# Reading an antibody interface, swap by swap

Let us begin with a lysine. It sits on a loop of our target, a Betaproteobacteria lipoprotein with a Yx(FWY)xxD motif, and offers a binder both a positive charge and a hydrocarbon stem.

The target sequence: MKIHTYIAGIVLATGLAACASYGGPAPATVAQDALTGSNGMTLYVFDKDPADGSKSVCNGPCASNWPPLFANEMDRANGHFSILTRDDGKKQWAYRGKPLYYWVKDQKPGDRSGDGVNNVWHVAKP

Our starting design, an antibody Fv: VH: QVQLVQSGAEVKKPGASVKVSCKASGYTFTDYFINWVRQAPGQGLEWMGEIIPSIGETYYDEKFQGRVTMTRDTSISTAYMELSRLRSDDTAVYYCARRANFADGGFDYWGQGTTVTVSS VL: DIQMTQSPSFLSASVGDRVTITCRASQSINTYLAWYQQKPEKAPKRLIYKASNLESGVPSRFSGSGSGTEFTLTISSLQPEDFATYYCQQSLGSTSTFGQGTKLEIK

Computed backbone of the complex, before any changes:
Amino acid sequence: MKIHTYIAGIVLATGLAACASYGGPAPATVAQDALTGSNGMTLYVFDKDPADGSKSVCNGPCASNWPPLFANEMDRANGHFSILTRDDGKKQWAYRGKPLYYWVKDQKPGDRSGDGVNNVWHVAKP
Amino acid sequence: QVQLVQSGAEVKKPGASVKVSCKASGYTFTDYFINWVRQAPGQGLEWMGEIIPSIGETYYDEKFQGRVTMTRDTSISTAYMELSRLRSDDTAVYYCARRANFADGGFDYWGQGTTVTVSS
Amino acid sequence: DIQMTQSPSFLSASVGDRVTITCRASQSINTYLAWYQQKPEKAPKRLIYKASNLESGVPSRFSGSGSGTEFTLTISSLQPEDFATYYCQQSLGSTSTFGQGTKLEIK
């Protein structure tokens, strides 16, 4: 038996995996049918934000309770993810036009205690 | 020292309009939402609506849909409430109030109120 | 629409009394309830937010409790400055609703 199977399969699989990151890394991943940030914590959307990704209206104490998913100056839009400039000049990720936030009362990955808060906060869904 | 300072009392005839102003100071005006609440003589508090100063979007109670318009001028940190086609039962004190946040609700600061009297 | 029903509408009490005012929601509002004090010809002042949290500067004789549909405001020992009208408010979602008020009068 030739070792052709090990070389072709392994190399091609390795090579294909290396090409997955066009347009920069996504700022969120999906876990349990919810968007999660790089720390694994659940992300949320706010019903009062415009759906066109242009603005966050959650500022001051709102943002202290619902910390934005911040973007770096080097980050670029990727698929359904876009970047907006907040009133304080910091950059924030949005998904399908809705700005993304954490909830300060979630304590660990998988917590979703922000879902339905004040009937205007909802888990961000893919 | 957060303050909401409202315009002075108004006397109007039925069918007229009134526009009440609410000037905010002591905080970043666009960080908070402004609500309007009225109180007829001897009666309770009645929520009228909310404006989001940063984008100008509004939410009105159904009772006032079609008669109320809430606006703002962010350059002077001022919110406005206009009520049209006034009736005698629109006689009330009109308050602006600041929504504290959406985690714990309620209004933490109120204007002093503006008396609007509608009489023929 | 979420309706808020306060009881009693009127309460007559003496300085030093313990008083309780209740507020019922027509559907669950979780803890999104505030209590306000209003004196004649003055704007309302928030006493309690999120059902049980005392506003800064409000005396500790005031307390709030409840969740879901039933809430109470308690004044443990009435003082002369506490004679006023009290309102509950729900602020769940995009709208807000006040109870009809409880007028607390000196006996």
């Amino acid at each position: 038996m030739k070792i052709h199977t090990y070389i072709a399969g392994i190399v091609l699989a390795t090579g294909l995996a290396a090409c997955a990151s066009y347009g920069g890394p996504a700022p969120a991943t999906v876990a349990q049918d919810a968007l999660t940030g790089s720390n694994g914590m659940t992300l949320y959307v706010f019903d009062k934000d415009p759906a066109d990704g242009s603005k966050s209206v959650c500022n001051g104490p709102c943002a202290s309770n619902w910390p934005p998913l911040f973007a770096n100056e080097m980050d670029r839009a990727n698929g359904h993810f876009s970047i907006l400039t907040r009133d304080d000049g910091k950059k924030q990720w949005a998904y399908r036009g809705k700005p993304l936030y954490y909830w300060v009362k979630d304590q660990k990955p998988g917590d979703r205690s922000g879902d339905g808060v004040n009937n205007v906060w909802h888990v961000a869904k893919p | 020292q957060v303050q909401l300072v409202q315009s002075g009392a108004e006397v109007k005839k039925p069918g007229a309009s009134v526009k009440v102003s609410c000037k905010a100071s002591g905080y970043t005006f666009t960080d908070y939402f402004i609500n309007w609440v009225r109180q007829a003589p001897g009666q309770g508090l009645e929520w009228m609506g909310e404006i989001i100063p940063s984008i100008g979007e509004t939410y009105y109670d159904e009772k006032f849909q079609g008669r109320v318009t809430m606006t703002r001028d962010t350059s002077i940190s001022t919110a406005y409430m206009e009520l049209s086609r006034l009736r005698s039962d629109d006689t009330a004190v009109y308050y602006c109030a600041r929504r504290a946040n959406f985690a714990d609700g309620g209004f933490d600061y109120w204007g002093q109120g503006t008396t609007v009297t509608v009489s023929s | 629409d979420i309706q808020m029903t306060q009881s009693p509408s009127f309460l007559s009490a003496s300085v030093g009394d313990r008083v309780t005012i209740t507020c019922r929601a027509s559907q669950s509002i979780n803890t999104y309830l505030a209590w306000y004090q209003q004196k004649p010809e003055k704007a309302p002042k928030r006493l309690i937010y999120k059902a049980s949290n005392l506003e800064s500067g409000v005396p500790s004789r005031f307390s709030g409790s409840g969740s879901g549909t039933e809430f109470t405001l308690t004044i443990s020992s009435l003082q002369p400055e506490d004679f006023a009208t009290y309102y509950c408010q729900q602020s769940l979602g995009s709208t807000s609703t006040f109870g009809q008020g409880t007028k607390l009068e000196i006996k």

Every structure and outcome here comes from computer prediction, and none from experiment. Residues are numbered sequentially along each chain, not by an antibody scheme.

That lysine is target Lys48. At the start it forms a salt bridge with heavy-chain Glu50, while heavy-chain Phe33, Ile52, Tyr59 and Phe102 gather around it. The light chain meets another target loop, from Val117 to Asn119. We compare each variant with the parent, meaning the best design so far.

## 1. Heavy-chain A103Q

With heavy-chain A103Q, the modelled interface improves. The alanine, in CDR-H3, only grazes target Asn65, Trp103 and Val117. Glutamine reaches farther, lying against target Trp103 and hydrogen bonding to target Trp66, which plausibly explains the gain.

Next door, heavy-chain Phe102 trades target Lys48 and Val120 for contact with Cys62 and a backbone hydrogen bond to Trp121. Light-chain Gly93 loses part of its hydrogen bonding to target Asn118 but keeps the backbone-to-backbone link. This variant becomes the parent.

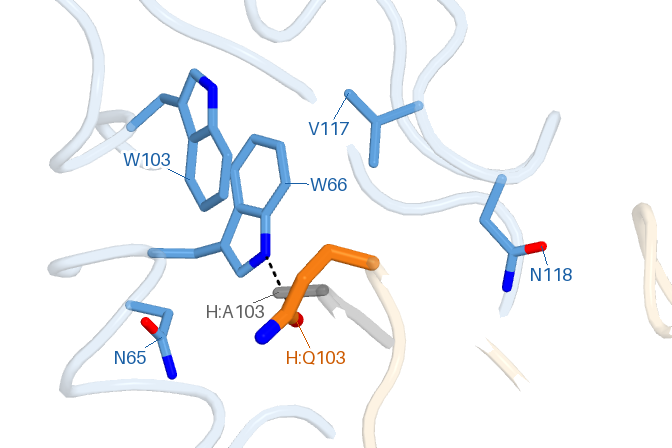
Heavy-chain A103Q, with the old side chain in gray, the new in orange, and target residues including Asn65, Trp66 and Trp103 in blue. Dashes in these pictures mark polar contacts in a single prediction; only those that persist from model to model count as bonds in the text.

## 2. Heavy-chain F33D

Heavy-chain F33D is far inferior by the score. In the parent, this CDR-H1 ring rests against target Lys48 and Val57; with aspartate, the model cannot place the antibody reliably. An acid near a lysine may sound attractive, but the nonpolar surface of the ring probably matters more here. We keep the phenylalanine.

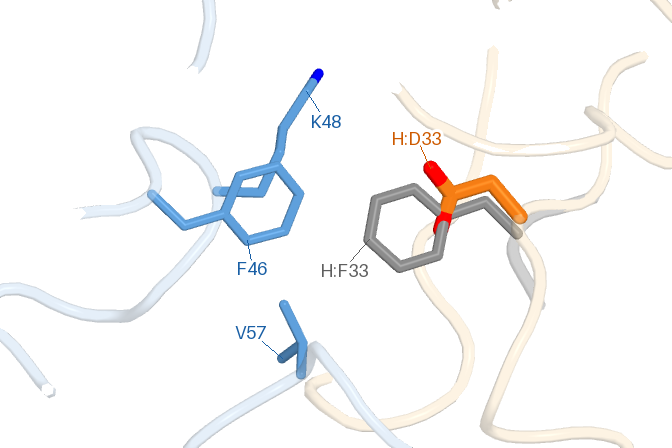
Heavy-chain F33D, overlaid on the parent's pose beside target Phe46, Lys48 and Val57.

## 3. Light-chain Y32H

Light-chain Y32H makes the antibody much less likely to bind, by the model. The CDR-L1 tyrosine lies against target Val117 and Asn118 and hydrogen bonds to the latter's backbone. The smaller histidine still touches and hydrogen bonds to Asn118, but loses Val117.

Although heavy-chain Ile52 gains contact with target Lys48, heavy-chain Phe102 loses its hold on target Cys62 and Trp121. Some of the cost may therefore arise away from the swap. The parent stands.

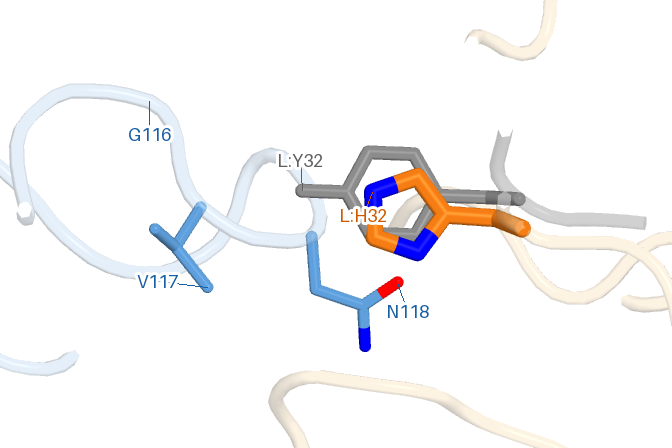
Light-chain Y32H with target Gly116, Val117 and Asn118.

## 4. Heavy-chain Y32W/F33D/F102I/Q103H

Under heavy-chain Y32W/F33D/F102I/Q103H, the modelled interface deteriorates sharply, and no dependable pose emerges. The swaps replace heavy-chain Tyr32, which leans on target Pro61, along with its neighboring ring and the CDR-H3 pair facing target Phe46 and Trp66. Since F33D is so damaging alone, we learn little about the other swaps, and we keep none.

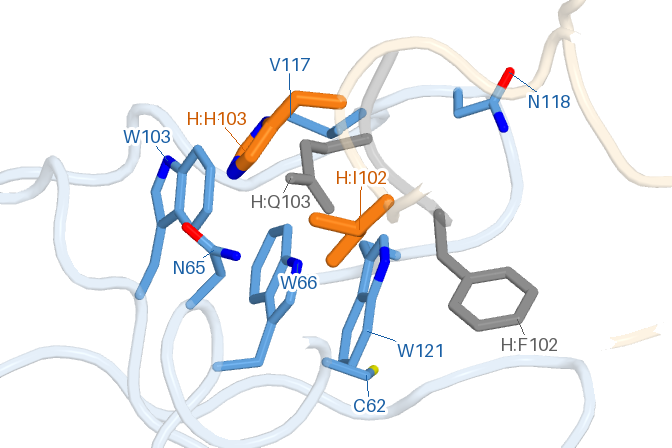
Heavy-chain F102I/Q103H on the parent's pose, near target Cys62, Trp66, Trp103 and Trp121.

## 5. Light-chain G93P

By the score, light-chain G93P is greatly inferior. This CDR-L3 glycine hydrogen bonds, backbone to backbone, with target Asn118. Proline lacks an amide hydrogen and restricts the backbone's shape, and either property could spoil that pairing. The variant's placement is too uncertain to tell us which. Glycine stays.

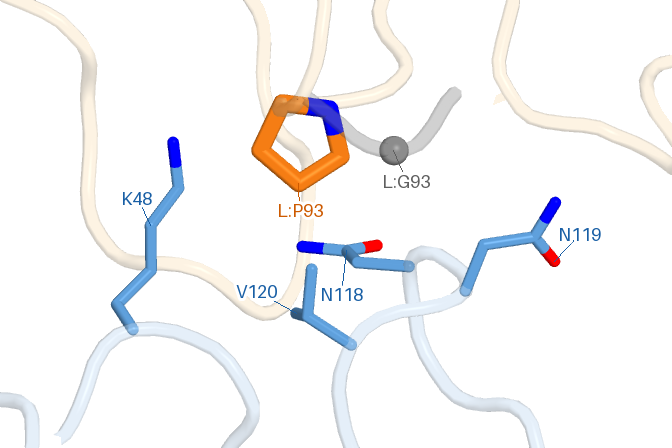
Light-chain G93P with target Lys48, Asn118, Asn119 and Val120.

## 6. Light-chain Y32R

The model finds light-chain Y32R far less likely to bind and settles on no clear complex. Tyrosine's fit against target Val117 and Asn118 is exchanged for a long, flexible, positive side chain, which perhaps suits this uncharged stretch of loop poorly. We stay with the parent.

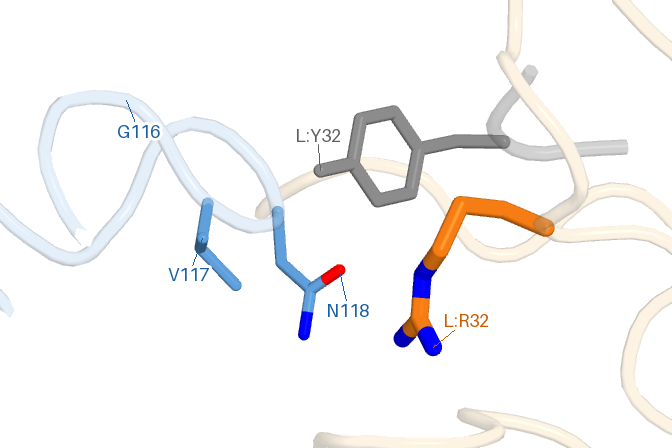
Light-chain Y32R beside target Gly116, Val117 and Asn118.

## 7. Heavy-chain D31T/E50K/S54I, light-chain L92D

Combining heavy-chain D31T/E50K/S54I with light-chain L92D gives a variant far inferior by the score, without a trustworthy pose. In the parent, heavy-chain Asp31 touches target Asn59 and Pro61, heavy-chain Ser54 skims the site, and light-chain Leu92 meets target Asn118 and Asn119.

The natural suspect is E50K, which turns the salt-bridge partner of target Lys48 into a like charge. No variant isolates it, however, and the whole set is dropped.

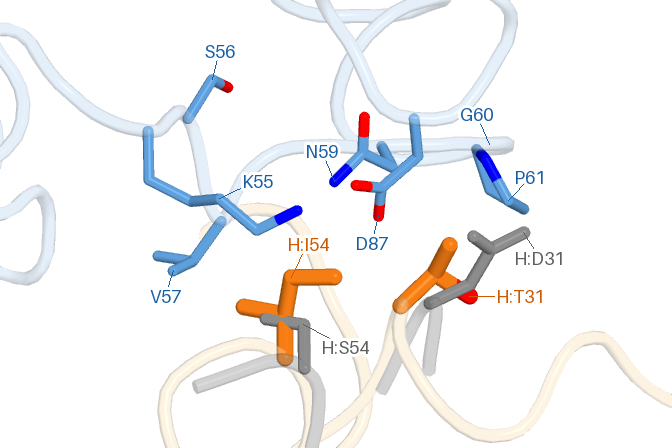
Heavy-chain D31T/S54I on the parent's pose, with target Lys55, Val57, Asn59, Pro61 and Asp87.

## 8. Heavy-chain I52T/A100L/F102W/Q103M

Heavy-chain I52T/A100L/F102W/Q103M causes the modelled interface to deteriorate severely. With no reliable structure, we must reason from the parent. Threonine puts a polar group where isoleucine meets target Val57, and leucine enlarges a position with no consistent target contact. Tryptophan may crowd target Phe46 and Cys62, while methionine gives up the amide that reaches target Trp66. Any of these could contribute, and the parent remains.

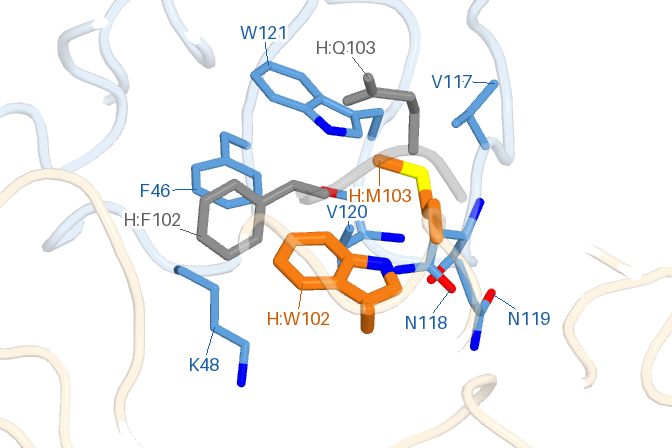
Heavy-chain F102W/Q103M superimposed on the parent's pose, near target Phe46, Lys48, Val117 and Trp121.

## 9. Heavy-chain F102L, light-chain Y32V/L92Y/G93L

With heavy-chain F102L and light-chain Y32V/L92Y/G93L, binding is much less likely, by the model, and the pose is unresolved. The ring against target Phe46 and Cys62 disappears just as the residues around target Asn118 change shape. Leucine might also disturb the backbone pairing that glycine allows. We cannot separate these effects, and nothing carries forward.

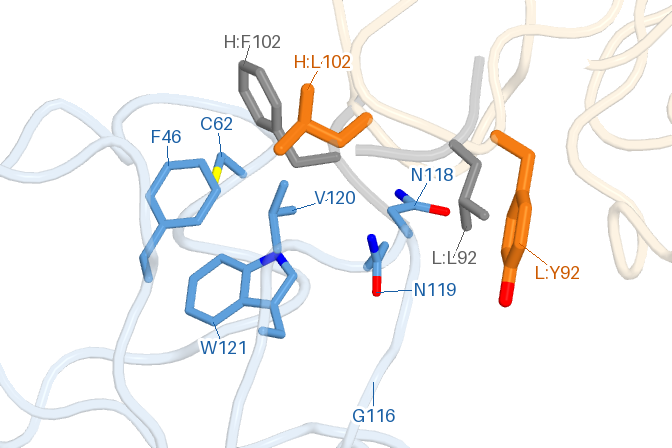
Heavy-chain F102L and light-chain L92Y with target Phe46, Cys62, Asn118, Asn119 and Trp121.

## 10. Heavy-chain Y32F/F33L/F102Y/Q103Y

Heavy-chain Y32F/F33L/F102Y/Q103Y proves inferior by a wide margin on the score, and yields no convincing arrangement. Leucine removes the flat face against target Lys48 and Val57. The new tyrosines add a hydroxyl near target Phe46 and substitute a bulky ring for the glutamine beside target Trp66. The fit may be too close for such changes together, so we retain the parent.

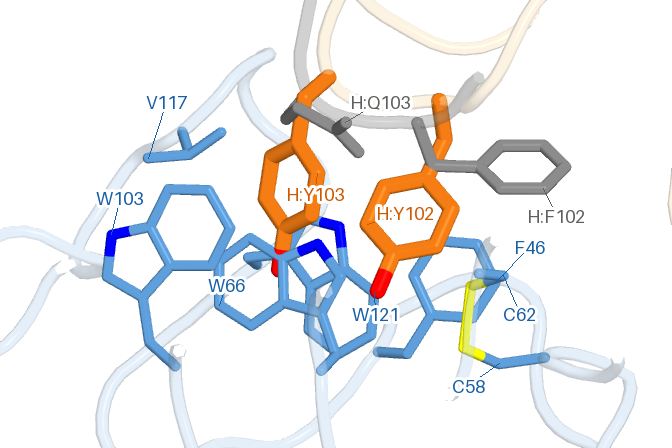
Heavy-chain F102Y/Q103Y laid over the parent's pose, with target Phe46, Cys62, Trp66 and Trp103.

## 11. Heavy-chain D31R/F33L/E50R, light-chain L92Q

The modelled interface deteriorates greatly with heavy-chain D31R/F33L/E50R plus light-chain L92Q, leaving the antibody's position in doubt. Once more, a positive residue replaces the partner of target Lys48, and the ring beside that lysine goes too. Repulsion and lost packing are reasonable guesses, though the swaps facing target Pro61 and Asn119 are mixed in. The parent is unchanged.

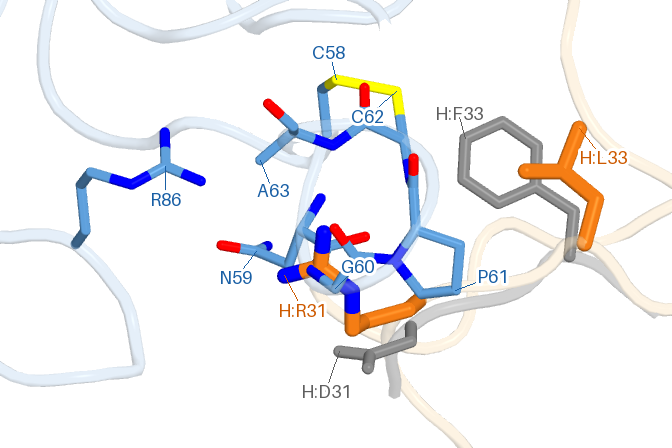
Heavy-chain D31R/F33L on the parent's pose, near target Asn59, Gly60, Pro61 and Arg86.

## 12. Light-chain L92Q

On its own, light-chain L92Q is superior by the score. Glutamine lies against target Asn118 and Asn119 just as leucine does, and the only addition is a normally unfavorable approach of light-chain Lys50 to target Lys105. The contacts thus do not explain the gain, though an amide may suit these polar neighbors better.

This is our new parent, and it suggests that the previous variant's trouble lies in its heavy-chain swaps.

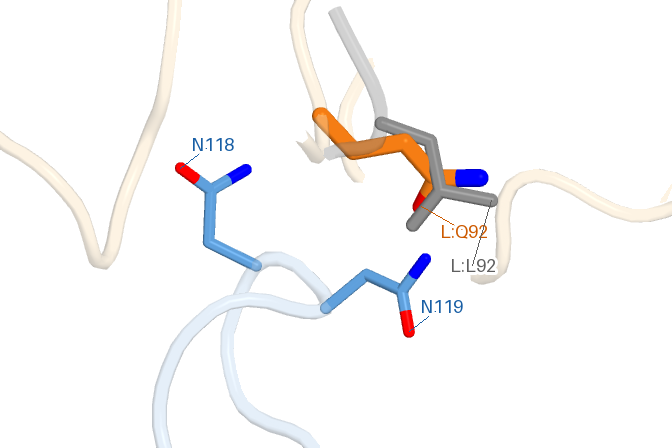
Light-chain L92Q beside target Asn118 and Asn119.

## 13. Heavy-chain I52V/S54N/Y59R, light-chain Y32F

Heavy-chain I52V/S54N/Y59R with light-chain Y32F is far less likely to bind, by the model, which offers no firm pose. Valine shortens the side chain against target Val57, asparagine alters a marginal contact, and arginine brings positive charge near target Lys48. Phenylalanine lacks the hydroxyl for bonding to the backbone of target Asn118. We cannot assign the blame, and none of these swaps is kept.

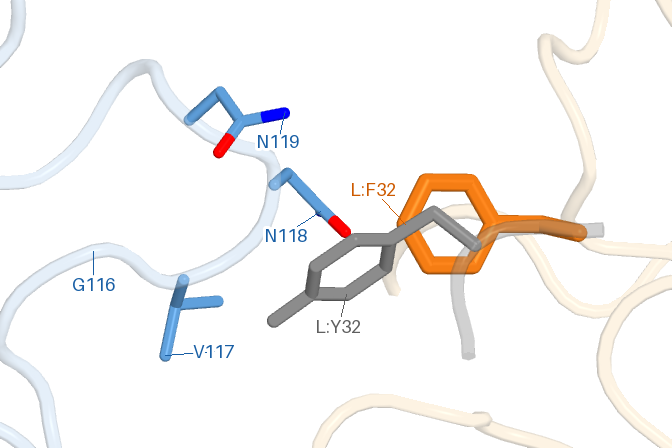
Light-chain Y32F with the target loop from Gly116 to Asn119.

## 14. Heavy-chain R99I, light-chain Y32N/Q92N/S94D

With heavy-chain R99I and light-chain Y32N/Q92N/S94D, the modelled interface improves, and all these swaps are kept. Yet the light-chain contacts thin out. Its Asn32 touches target Asn118 without tyrosine's hydrogen bond or Val117 contact, its Asn92 retains only target Asn119, and its Ser91 loses a backbone hydrogen bond to target Asn118.

On the heavy chain, Ile99 gives up arginine's glancing touch on target Asn118, while Phe33 gains target Phe46. Light-chain Asp94, like the serine before it, only brushes target Lys48. Removing a positive charge and adding a negative one may suit that lysine, but the contacts offer no clear explanation, and no single swap earns the credit.

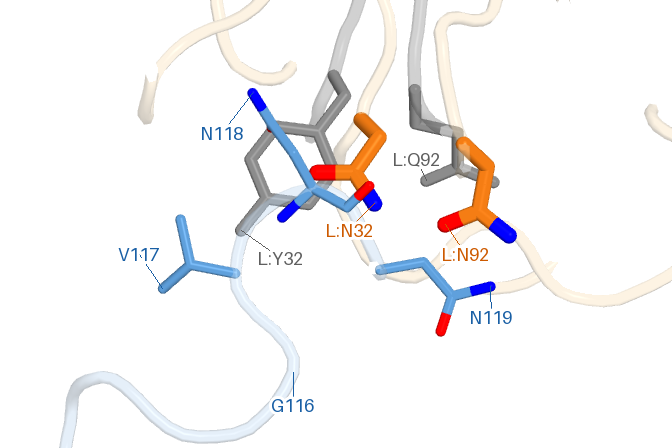
Light-chain Y32N/Q92N with target Gly116, Val117, Asn118 and Asn119.

## What this target asks of a binder

Variant 14 is the best overall, far superior to the start by the score and with a confidently predicted interface. It carries heavy-chain R99I/A103Q and light-chain Y32N/L92N/S94D.

Its sequence: VH: QVQLVQSGAEVKKPGASVKVSCKASGYTFTDYFINWVRQAPGQGLEWMGEIIPSIGETYYDEKFQGRVTMTRDTSISTAYMELSRLRSDDTAVYYCARIANFQDGGFDYWGQGTTVTVSS VL: DIQMTQSPSFLSASVGDRVTITCRASQSINTNLAWYQQKPEKAPKRLIYKASNLESGVPSRFSGSGSGTEFTLTISSLQPEDFATYYCQQSNGDTSTFGQGTKLEIK

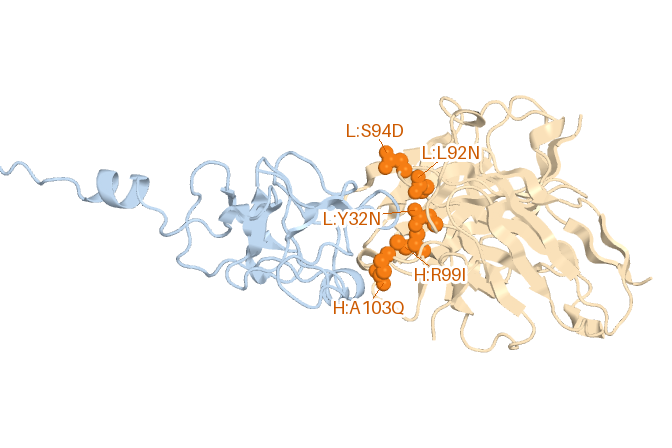
The whole final complex, with the target pale blue, the binder pale orange, and side chains that differ from the start as orange spheres.

So we return to our lysine. Around target Lys48, the predictions favor an acid at heavy-chain position 50 and an aromatic ring at 33, with heavy-chain Ile52 and Ile55 covering target Val57. In CDR-H3, they favor glutamine at 103, reaching target Trp66 and Trp103, beside the retained Phe102 against target Phe46 and Cys62.

Along target Asn118 and Asn119, they favor an amide at light-chain position 92 and glycine at 93 for backbone pairing. Light-chain position 32 accepts tyrosine, or asparagine in the company of the final swaps.

The clearest things to avoid, each tested alone, are aspartate at heavy-chain 33, proline at light-chain 93, and histidine or arginine at light-chain 32. More tentatively, because the evidence comes from combined swaps, the predictions favor leaving heavy-chain Phe102 in place and keeping new positive charge away from target Lys48.